# A nanobody against a TldD/E N-terminal domain-containing protein

The starting design is a 121-residue nanobody set against the strands and both chain ends of its target, a metalloprotease TldD/E N-terminal domain-containing protein. All structures and effects on binding here are computed, not measured.

Target sequence: MRESPVSAARTAIGDHLRSLVYFTANGHDQIYLRSDLERGADVDRSAENERLGFPSMAAYGDSELGDYRFTVRAFSRGYVVRVIAGDRGAFATTDEMPISEFEEVATAIEKVLEEAR

Starting design: EVQLVESGGGVVQPGGSLRLSCAASGFTVSDHSMSWVRQAPGKGPEWVSSILSFDGATLYADSVKGRFTISRDNSKNTLYLQMNSLRPEDTALYYCARDYGPGSSGYFDYSSQGTLVTVSS

Here is the predicted structure of the unmutated complex.
């Protein structure tokens, strides 16, 4: 299919991007899935857990470290990169990739959140 | 039986507007992510817009952002695409689809037959 609702994330992450999931406290939608993966891949592993980020964000209010930016979870075969902005969030699942690239990945996810309105 | 029936296509001049409708039966539109897809002559399918199931967040292709608006009316079980400031390059067959998720190529489980939009001077 030409064009994609997650073009910024695909451009930034490339072939390492496995899936992208948009969520709120009440639910989630998988908004990208790489064509070699089966439907529902990575969703059960991460979606319910990543919604727990909303209450934990409240716990970090007024941090001396400054504002929340993003969360990375490392697994033996890939990563979860999660961004929460207000009452909305998104996470990407990736194959193995350099840790140095995670700020760029998070920035791409932020763009997806800004575009999903 | 799931059905999607679209309407509202036609011929318009550049700068004009059209509103496409997609009436659903056999399921509740708000329980699913729904998409509009277009196919111009001689080109492959192009994703246009989606509305997400649980909170109604909307997503748009860069080529239509600011000009097109996707919406749904749950009381009529109908999906809409308001197309403003139409250009000749918007000429295509437009169809709606029930989607497993935007950007997942080939994962529409149901789609409409399509309605032709022609933008010409």

Numbering runs sequentially along each chain, not by an antibody scheme, and residues are the binder's unless marked as the target's. The second binding loop, CDR2, lies against target Tyr22 and Gly27 to Asp29, while CDR3 touches target Met1, Pro5 and Arg39. The framework around Trp47 meets the target's N-terminus, and Lys65 forms a salt bridge with target Glu115. Each design modifies the incumbent, the best design so far.

## CDR2 and CDR3 against the target's strands

The first change, L52P, replaces a leucine resting on target Tyr22, Asp29 and Ile31. In this model, it appears to leave the nanobody worse at binding. No reliable pose emerges, but proline has less reach and restricts the backbone, and either could matter.

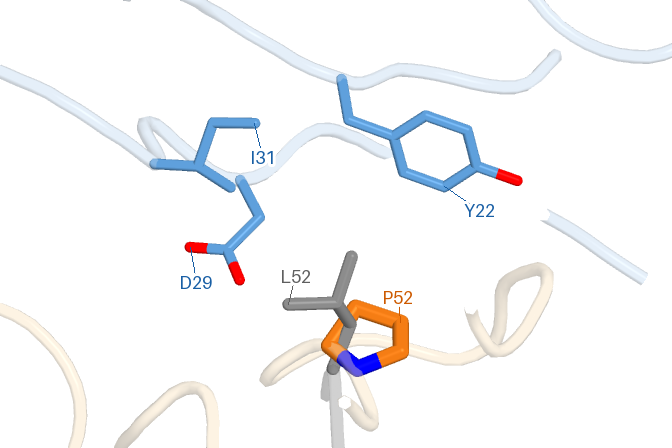
L52P near target Tyr22, Asp29 and Ile31, with the old side chain gray, the new one orange and target residues blue. Only one of the repeated predictions is pictured each time, with dashes for its possible hydrogen bonds; only those that persist from model to model count as bonds in the text.

L52V shortens the same leucine, and S105V accompanies it at a serine with no steady target contact. Their predicted effect on binding, judged against the incumbent, is a reduction. The binder cannot be placed with confidence, and neither change can be blamed separately.

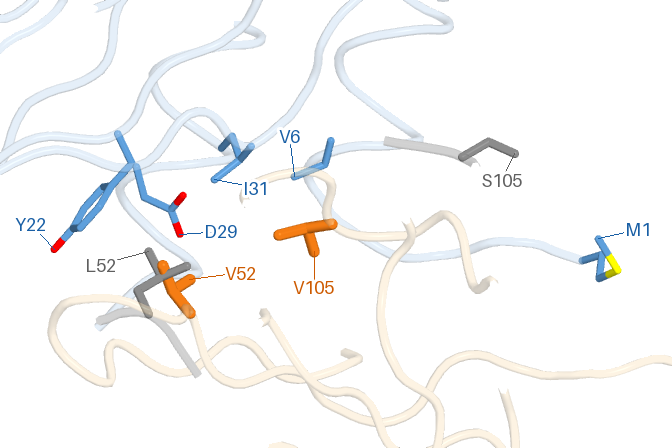
L52V and S105V, with target Met1, Val6, Tyr22, Asp29 and Ile31.

S104R puts a long, positive side chain where serine only grazes target Tyr32 and Leu33. The modelled variant looks like a worse binder than the incumbent. Its pose is uncertain, so crowding by the arginine is only a guess.

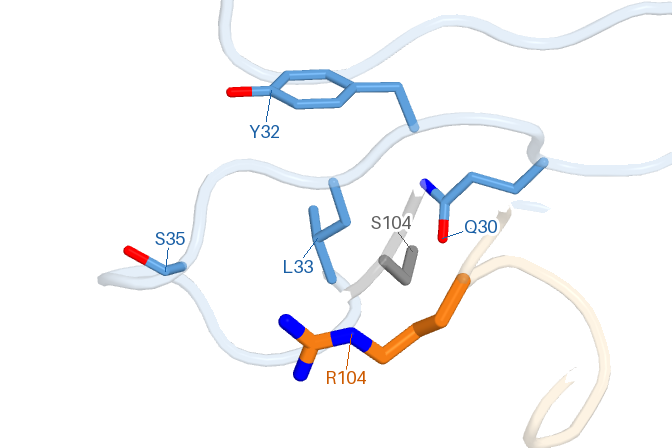
S104R, with target Gln30, Tyr32, Leu33 and Ser35.

G101H adds a ring at a glycine with no consistent partner on the target. The computed call on binding is about neutral, and the starting design stays. His101 leans on target Leu33 and the pose shifts. The Gly103 backbone gains a hydrogen bond to target Ser4, while framework contacts with target Met1 and Arg2 are lost, so gains and losses may cancel.

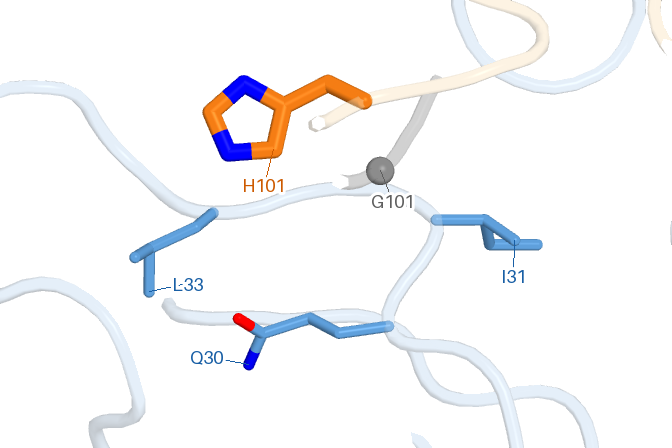
G101H, with target Gln30, Ile31 and Leu33.

F54Y adds a hydroxyl to a ring lying on target Gly27, His28 and Asp29, while P102V replaces a proline touching target Pro5. With both made, the nanobody is expected to bind worse. There is no dependable pose to show whether the larger side chain or the loss of proline's rigidity is responsible.

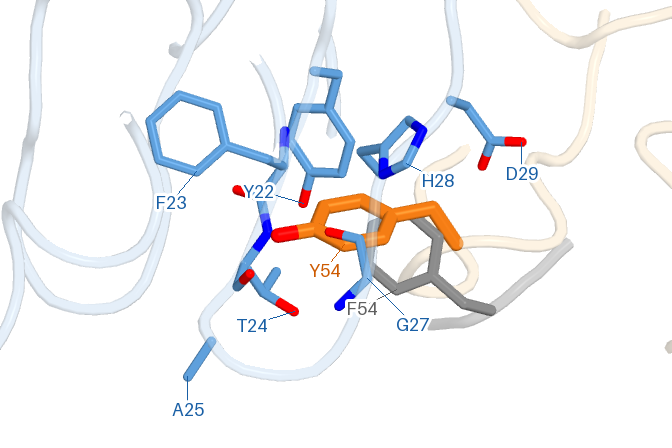
F54Y laid onto the earlier design's pose, with target Tyr22, Thr24, Gly27, His28 and Asp29.

F54V swaps that same ring for a small, branched side chain. This form is predicted to perform far better than the incumbent and takes its place. Val54 keeps the ring's partners, adds target Tyr22 and Thr24, and hydrogen-bonds through its backbone to target Asp29, although Leu52 loses touch with that aspartate. A compact side chain probably lets the loop settle closer to the strands.

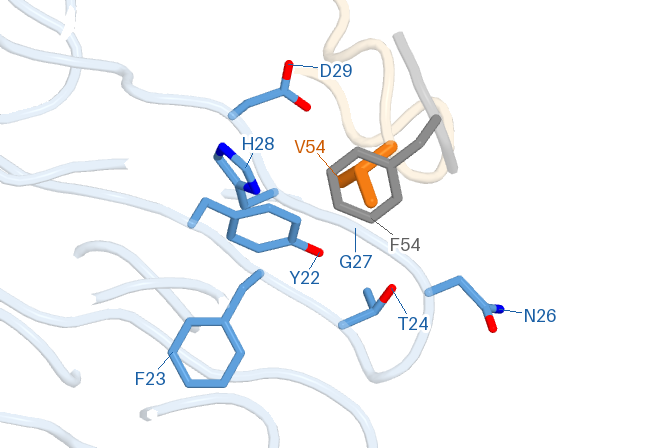
F54V, with target Tyr22, Thr24, Gly27, His28 and Asp29.

With Val54 in place, G101A gives the unengaged glycine a methyl group. In the model, this appears to improve binding, and the design becomes the incumbent. Ala101 rests on target Tyr32, Ser104 hydrogen-bonds to the backbone of target Leu33, Tyr107 packs against that leucine, and Leu52 regains target Asp29. The methyl may steady CDR3 without the rearrangement seen with histidine.

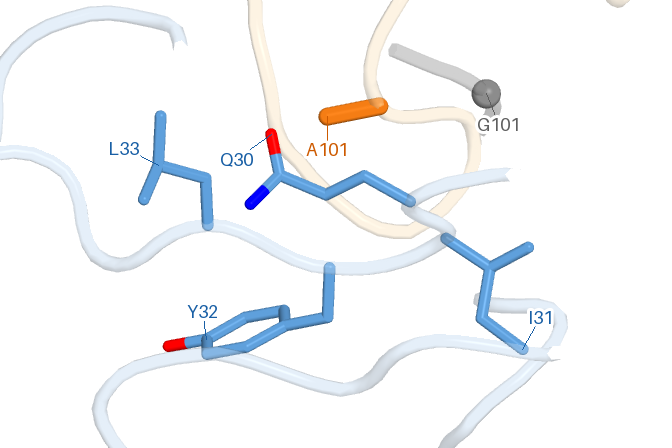
G101A, with target Gln30, Ile31, Tyr32 and Leu33.

## Along the target strand from Asp29 to Leu33

S104D places a negative charge at the serine now bonded to the backbone of target Leu33. Judged against the incumbent, the computed effect is reduced binding. Asp104 finds no steady partner, and Val37, Pro45 and Glu46 lose contacts with the target's N-terminal Met1 and Arg2. Unlike a hydroxyl, a carboxylate cannot donate a hydrogen bond and is costly to remove from water, which may explain the result.

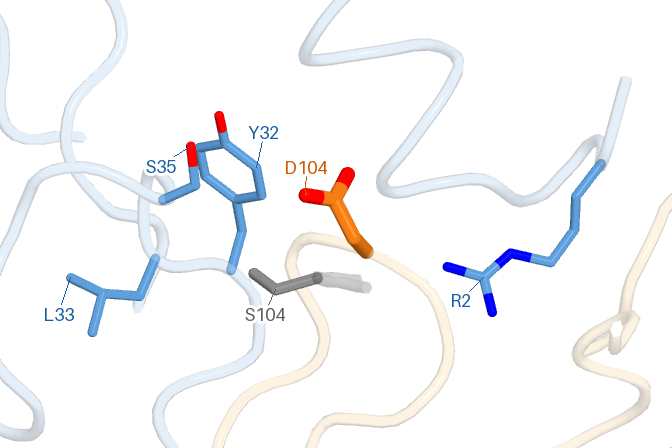
S104D, with target Arg2, Tyr32, Leu33 and Ser35.

S33R replaces a CDR1 serine hydrogen-bonded to target Asp29, while L52I reshapes the leucine on target Tyr22, Asp29 and Ile31. The variant looks like a worse binder than the incumbent in the prediction. Arg33 makes a salt bridge with target Asp29, but Ser53 and Val54 lose their hydrogen bonds to it, and Ile52 misses target Ile31. The new charge pair may not repay the disrupted network, though either change could cause the disruption.

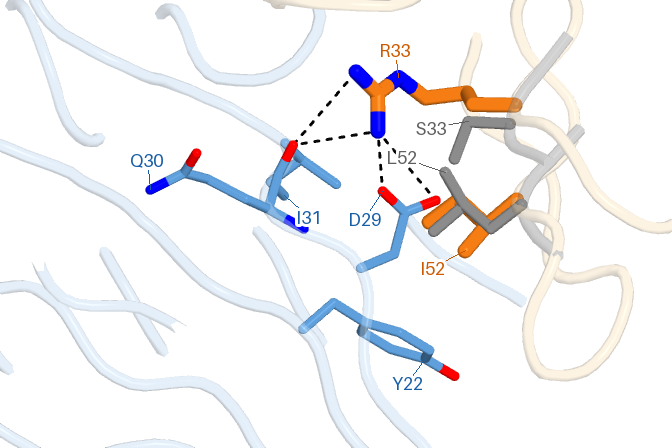
L52I and S33R, with target Tyr22, Asp29, Gln30 and Ile31.

L52G removes that leucine's side chain altogether. The call on predicted binding is strongly unfavorable. Gly52 only brushes target Asp29, and framework contacts with the target's N-terminus slip. Together with the proline, valine and isoleucine designs, this suggests that leucine's length and shape help seat CDR2.

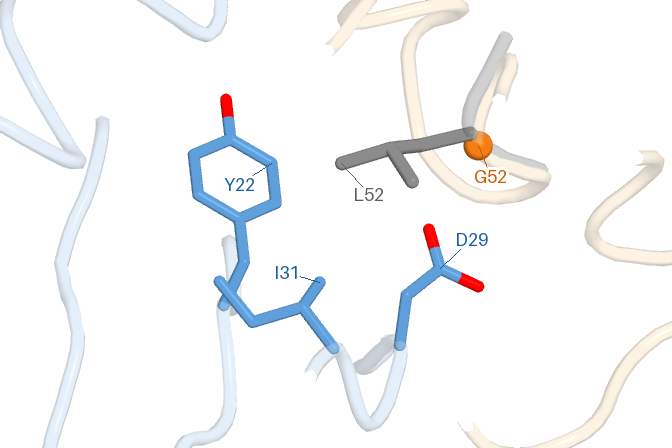
L52G, with target Tyr22, Asp29 and Ile31.

G103I and S104D alter neighbors that hydrogen-bond to the backbones of target Ile31 and Leu33, respectively. If both are made, the nanobody is expected to bind worse than the incumbent. Both bonds disappear: Ile103 lies against target Val6 and Tyr32, and Asp104 scarcely reaches target Arg10 and Ser35. Because S104D is unfavorable alone, the isoleucine's own effect is unclear.

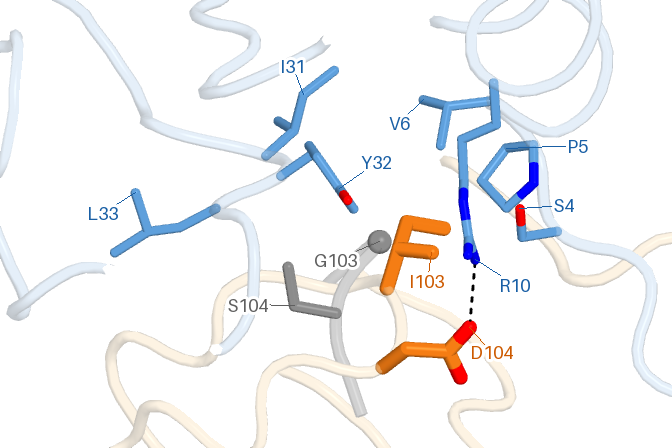
G103I and S104D, with target Val6, Arg10, Ile31, Tyr32 and Leu33.

## The target's chain ends and the CDR3 edge

L59V shortens a leucine that spans target Pro5, Glu115 and Ala116. This form performs worse than the incumbent in the model. Val59 keeps target Pro5 and Ala116 but loses Glu115, and elsewhere Leu52 leaves target Asp29 and Tyr107 loses a bond to target Ser35. Leucine's extra reach probably helps it bridge the two ends of the target chain.

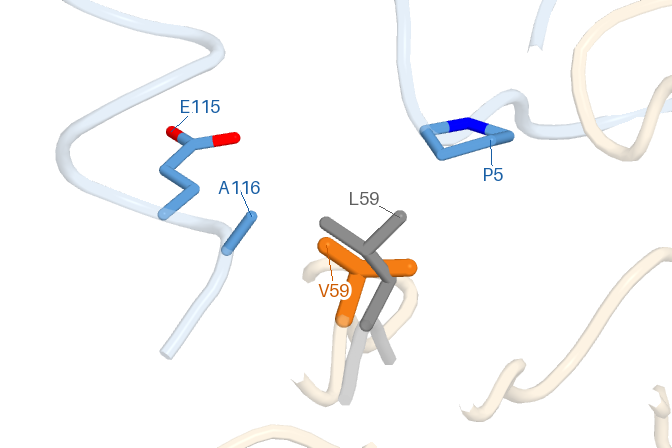
L59V, with target Pro5, Glu115 and Ala116.

Y107W enlarges a tyrosine that lies on target Leu33 and Ser35 and hydrogen-bonds to the backbones of target Arg34 and Ser35. In this model, it appears to weaken binding. Trp107 keeps the packing but trades those bonds for one to the backbone of target Leu33, and framework contacts at the target's N-terminus are lost. Accommodating the bigger ring may disturb the wider fit.

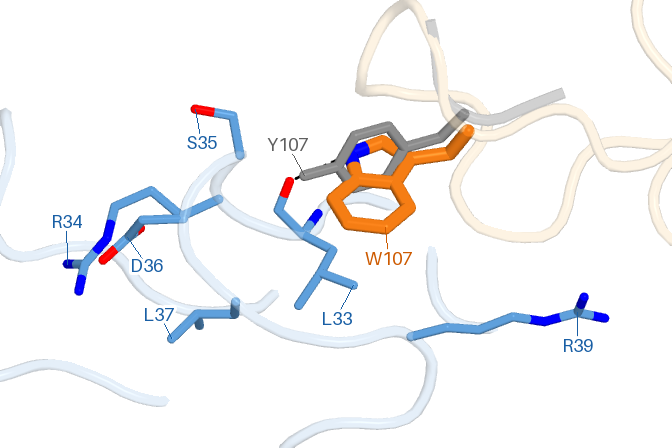
Y107W, with target Leu33, Arg34, Ser35 and Arg39.

S104I puts a branched hydrocarbon in place of the serine bonded to target Leu33. The predicted effect, judged against the incumbent, is a large reduction in binding. Ile104 touches target Val6 and Tyr32, but the hydrogen bond goes, as do framework contacts with target Met1 and Arg2. Considering arginine and aspartate too, this site seems to suit a small, uncharged, polar residue.

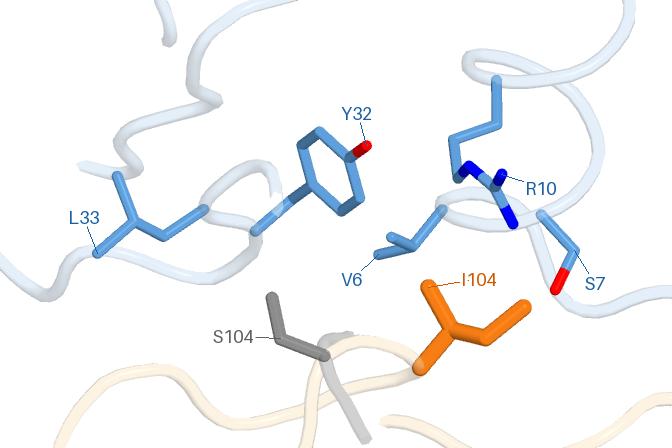
S104I, with target Val6, Arg10, Tyr32 and Leu33.

T58K changes a threonine whose backbone pairs with that of target Arg117, and A101S adds a hydroxyl to the alanine on target Tyr32. The modelled variant looks like a far worse binder than the incumbent. Lys58 keeps the backbone bond, Ser101 exchanges its packing for a bond to the backbone of target Ile31, and Glu46 loses its salt bridge to target Arg2. Lost nonpolar contact or added positive charge near target Arg117 could each contribute.

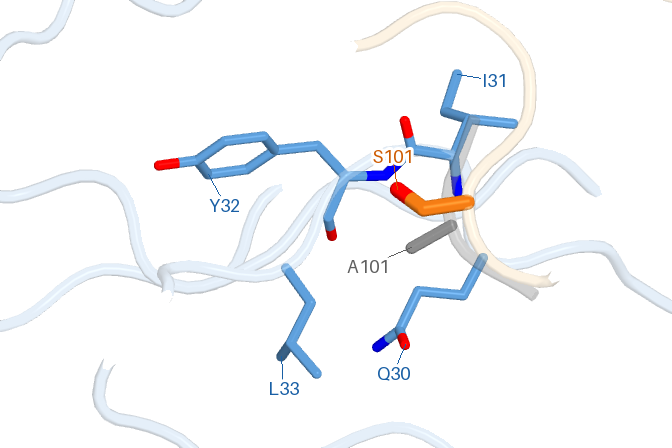
A101S, with target Gln30, Ile31, Tyr32 and Leu33.

## Around target Tyr22, Asp29 and Ser35

S33I replaces the serine bonded to target Asp29, and Y107D replaces the tyrosine lying along target Leu33 to Ser35. The computed call on binding is favorable, so both join Val54 and Ala101 in the incumbent. Ile33 packs against target Asp29, while Asp107 has no steady contact. Tyr100 gains packing and a hydrogen bond with target Gln30, and the Asp62 backbone bonds to target Glu3, although contacts with target Met1 and Arg2 are lost. The local contacts do not explain the gain, and neither change can take sole credit.

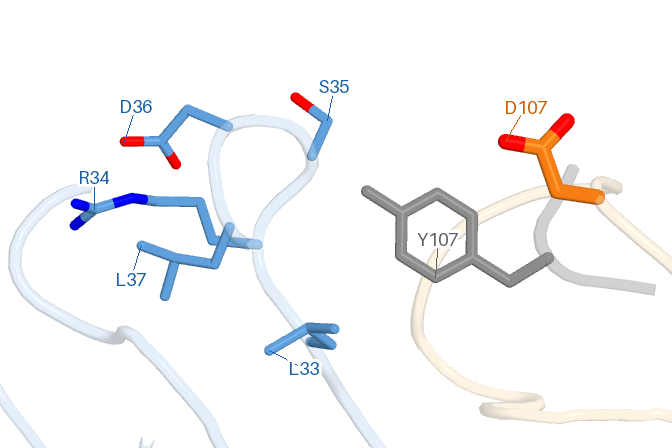
Y107D, with target Leu33, Arg34, Ser35, Asp36 and Leu37.

D55M substitutes a flexible, nonpolar chain for an aspartate that hydrogen-bonds to target Tyr22 and touches target Thr24. With it, the nanobody is expected to bind far worse than the incumbent. The pose shifts, and Met55 lies on target Tyr22 and Gly27 to Asp29, the patch Val54 uses. Val54 loses target Tyr22, and Ser53 loses its backbone bond to target Asp29. The aspartate's hydrogen bond probably helps hold CDR2 in register.

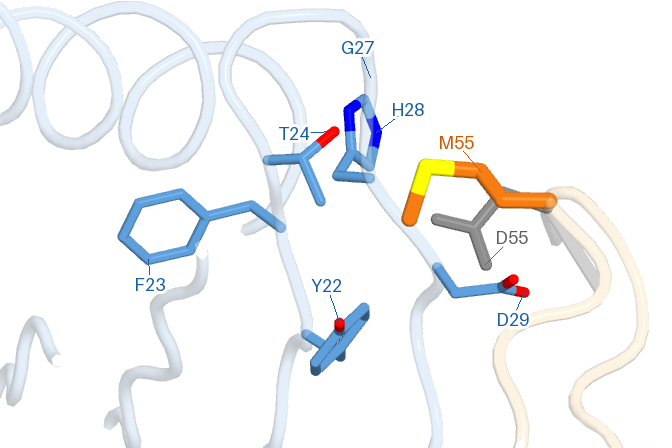
D55M, with the old binder laid onto the new pose, beside target Tyr22, Thr24, Gly27, His28 and Asp29.

## The whole interface

The best design carries S33I, F54V, G101A and Y107D. It is predicted to bind far better than the start, and its interface is modelled with confidence.

Final design: EVQLVESGGGVVQPGGSLRLSCAASGFTVSDHIMSWVRQAPGKGPEWVSSILSVDGATLYADSVKGRFTISRDNSKNTLYLQMNSLRPEDTALYYCARDYAPGSSGDFDYSSQGTLVTVSS

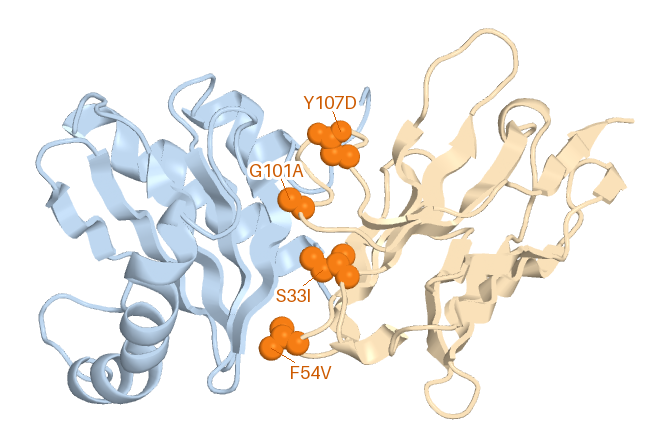
The final complex, with the target pale blue, the binder pale orange and side chains that differ from the start as orange spheres.

The predictions favor a CDR2 fitted closely around target Tyr22 and Asp29: leucine at 52, a hydrogen-bonding serine at 53, a compact nonpolar residue at 54 and aspartate at 55. Leucine at 59 spans the target's chain ends, beside the Thr58 backbone bond and the untested Lys65 salt bridge.

In CDR3, they favor alanine at 101 against target Tyr32, with Gly103 and Ser104 bonding to the target's backbone and Tyr100 reaching target Gln30 and Arg39. Ile33 and Asp107 are supported only as a pair. Framework contacts with target Met1 and Arg2 fade in many poorer designs but also in the best one, so they are an unreliable guide.

The changes to avoid, by these predictions, are shortening Leu52 or Leu59, adding bulk or charge at 104, and placing methionine at 55 or tryptophan at 107. New packing or a new salt bridge tends not to pay when it costs the hydrogen bonds made by positions 53 to 55, 103 and 104.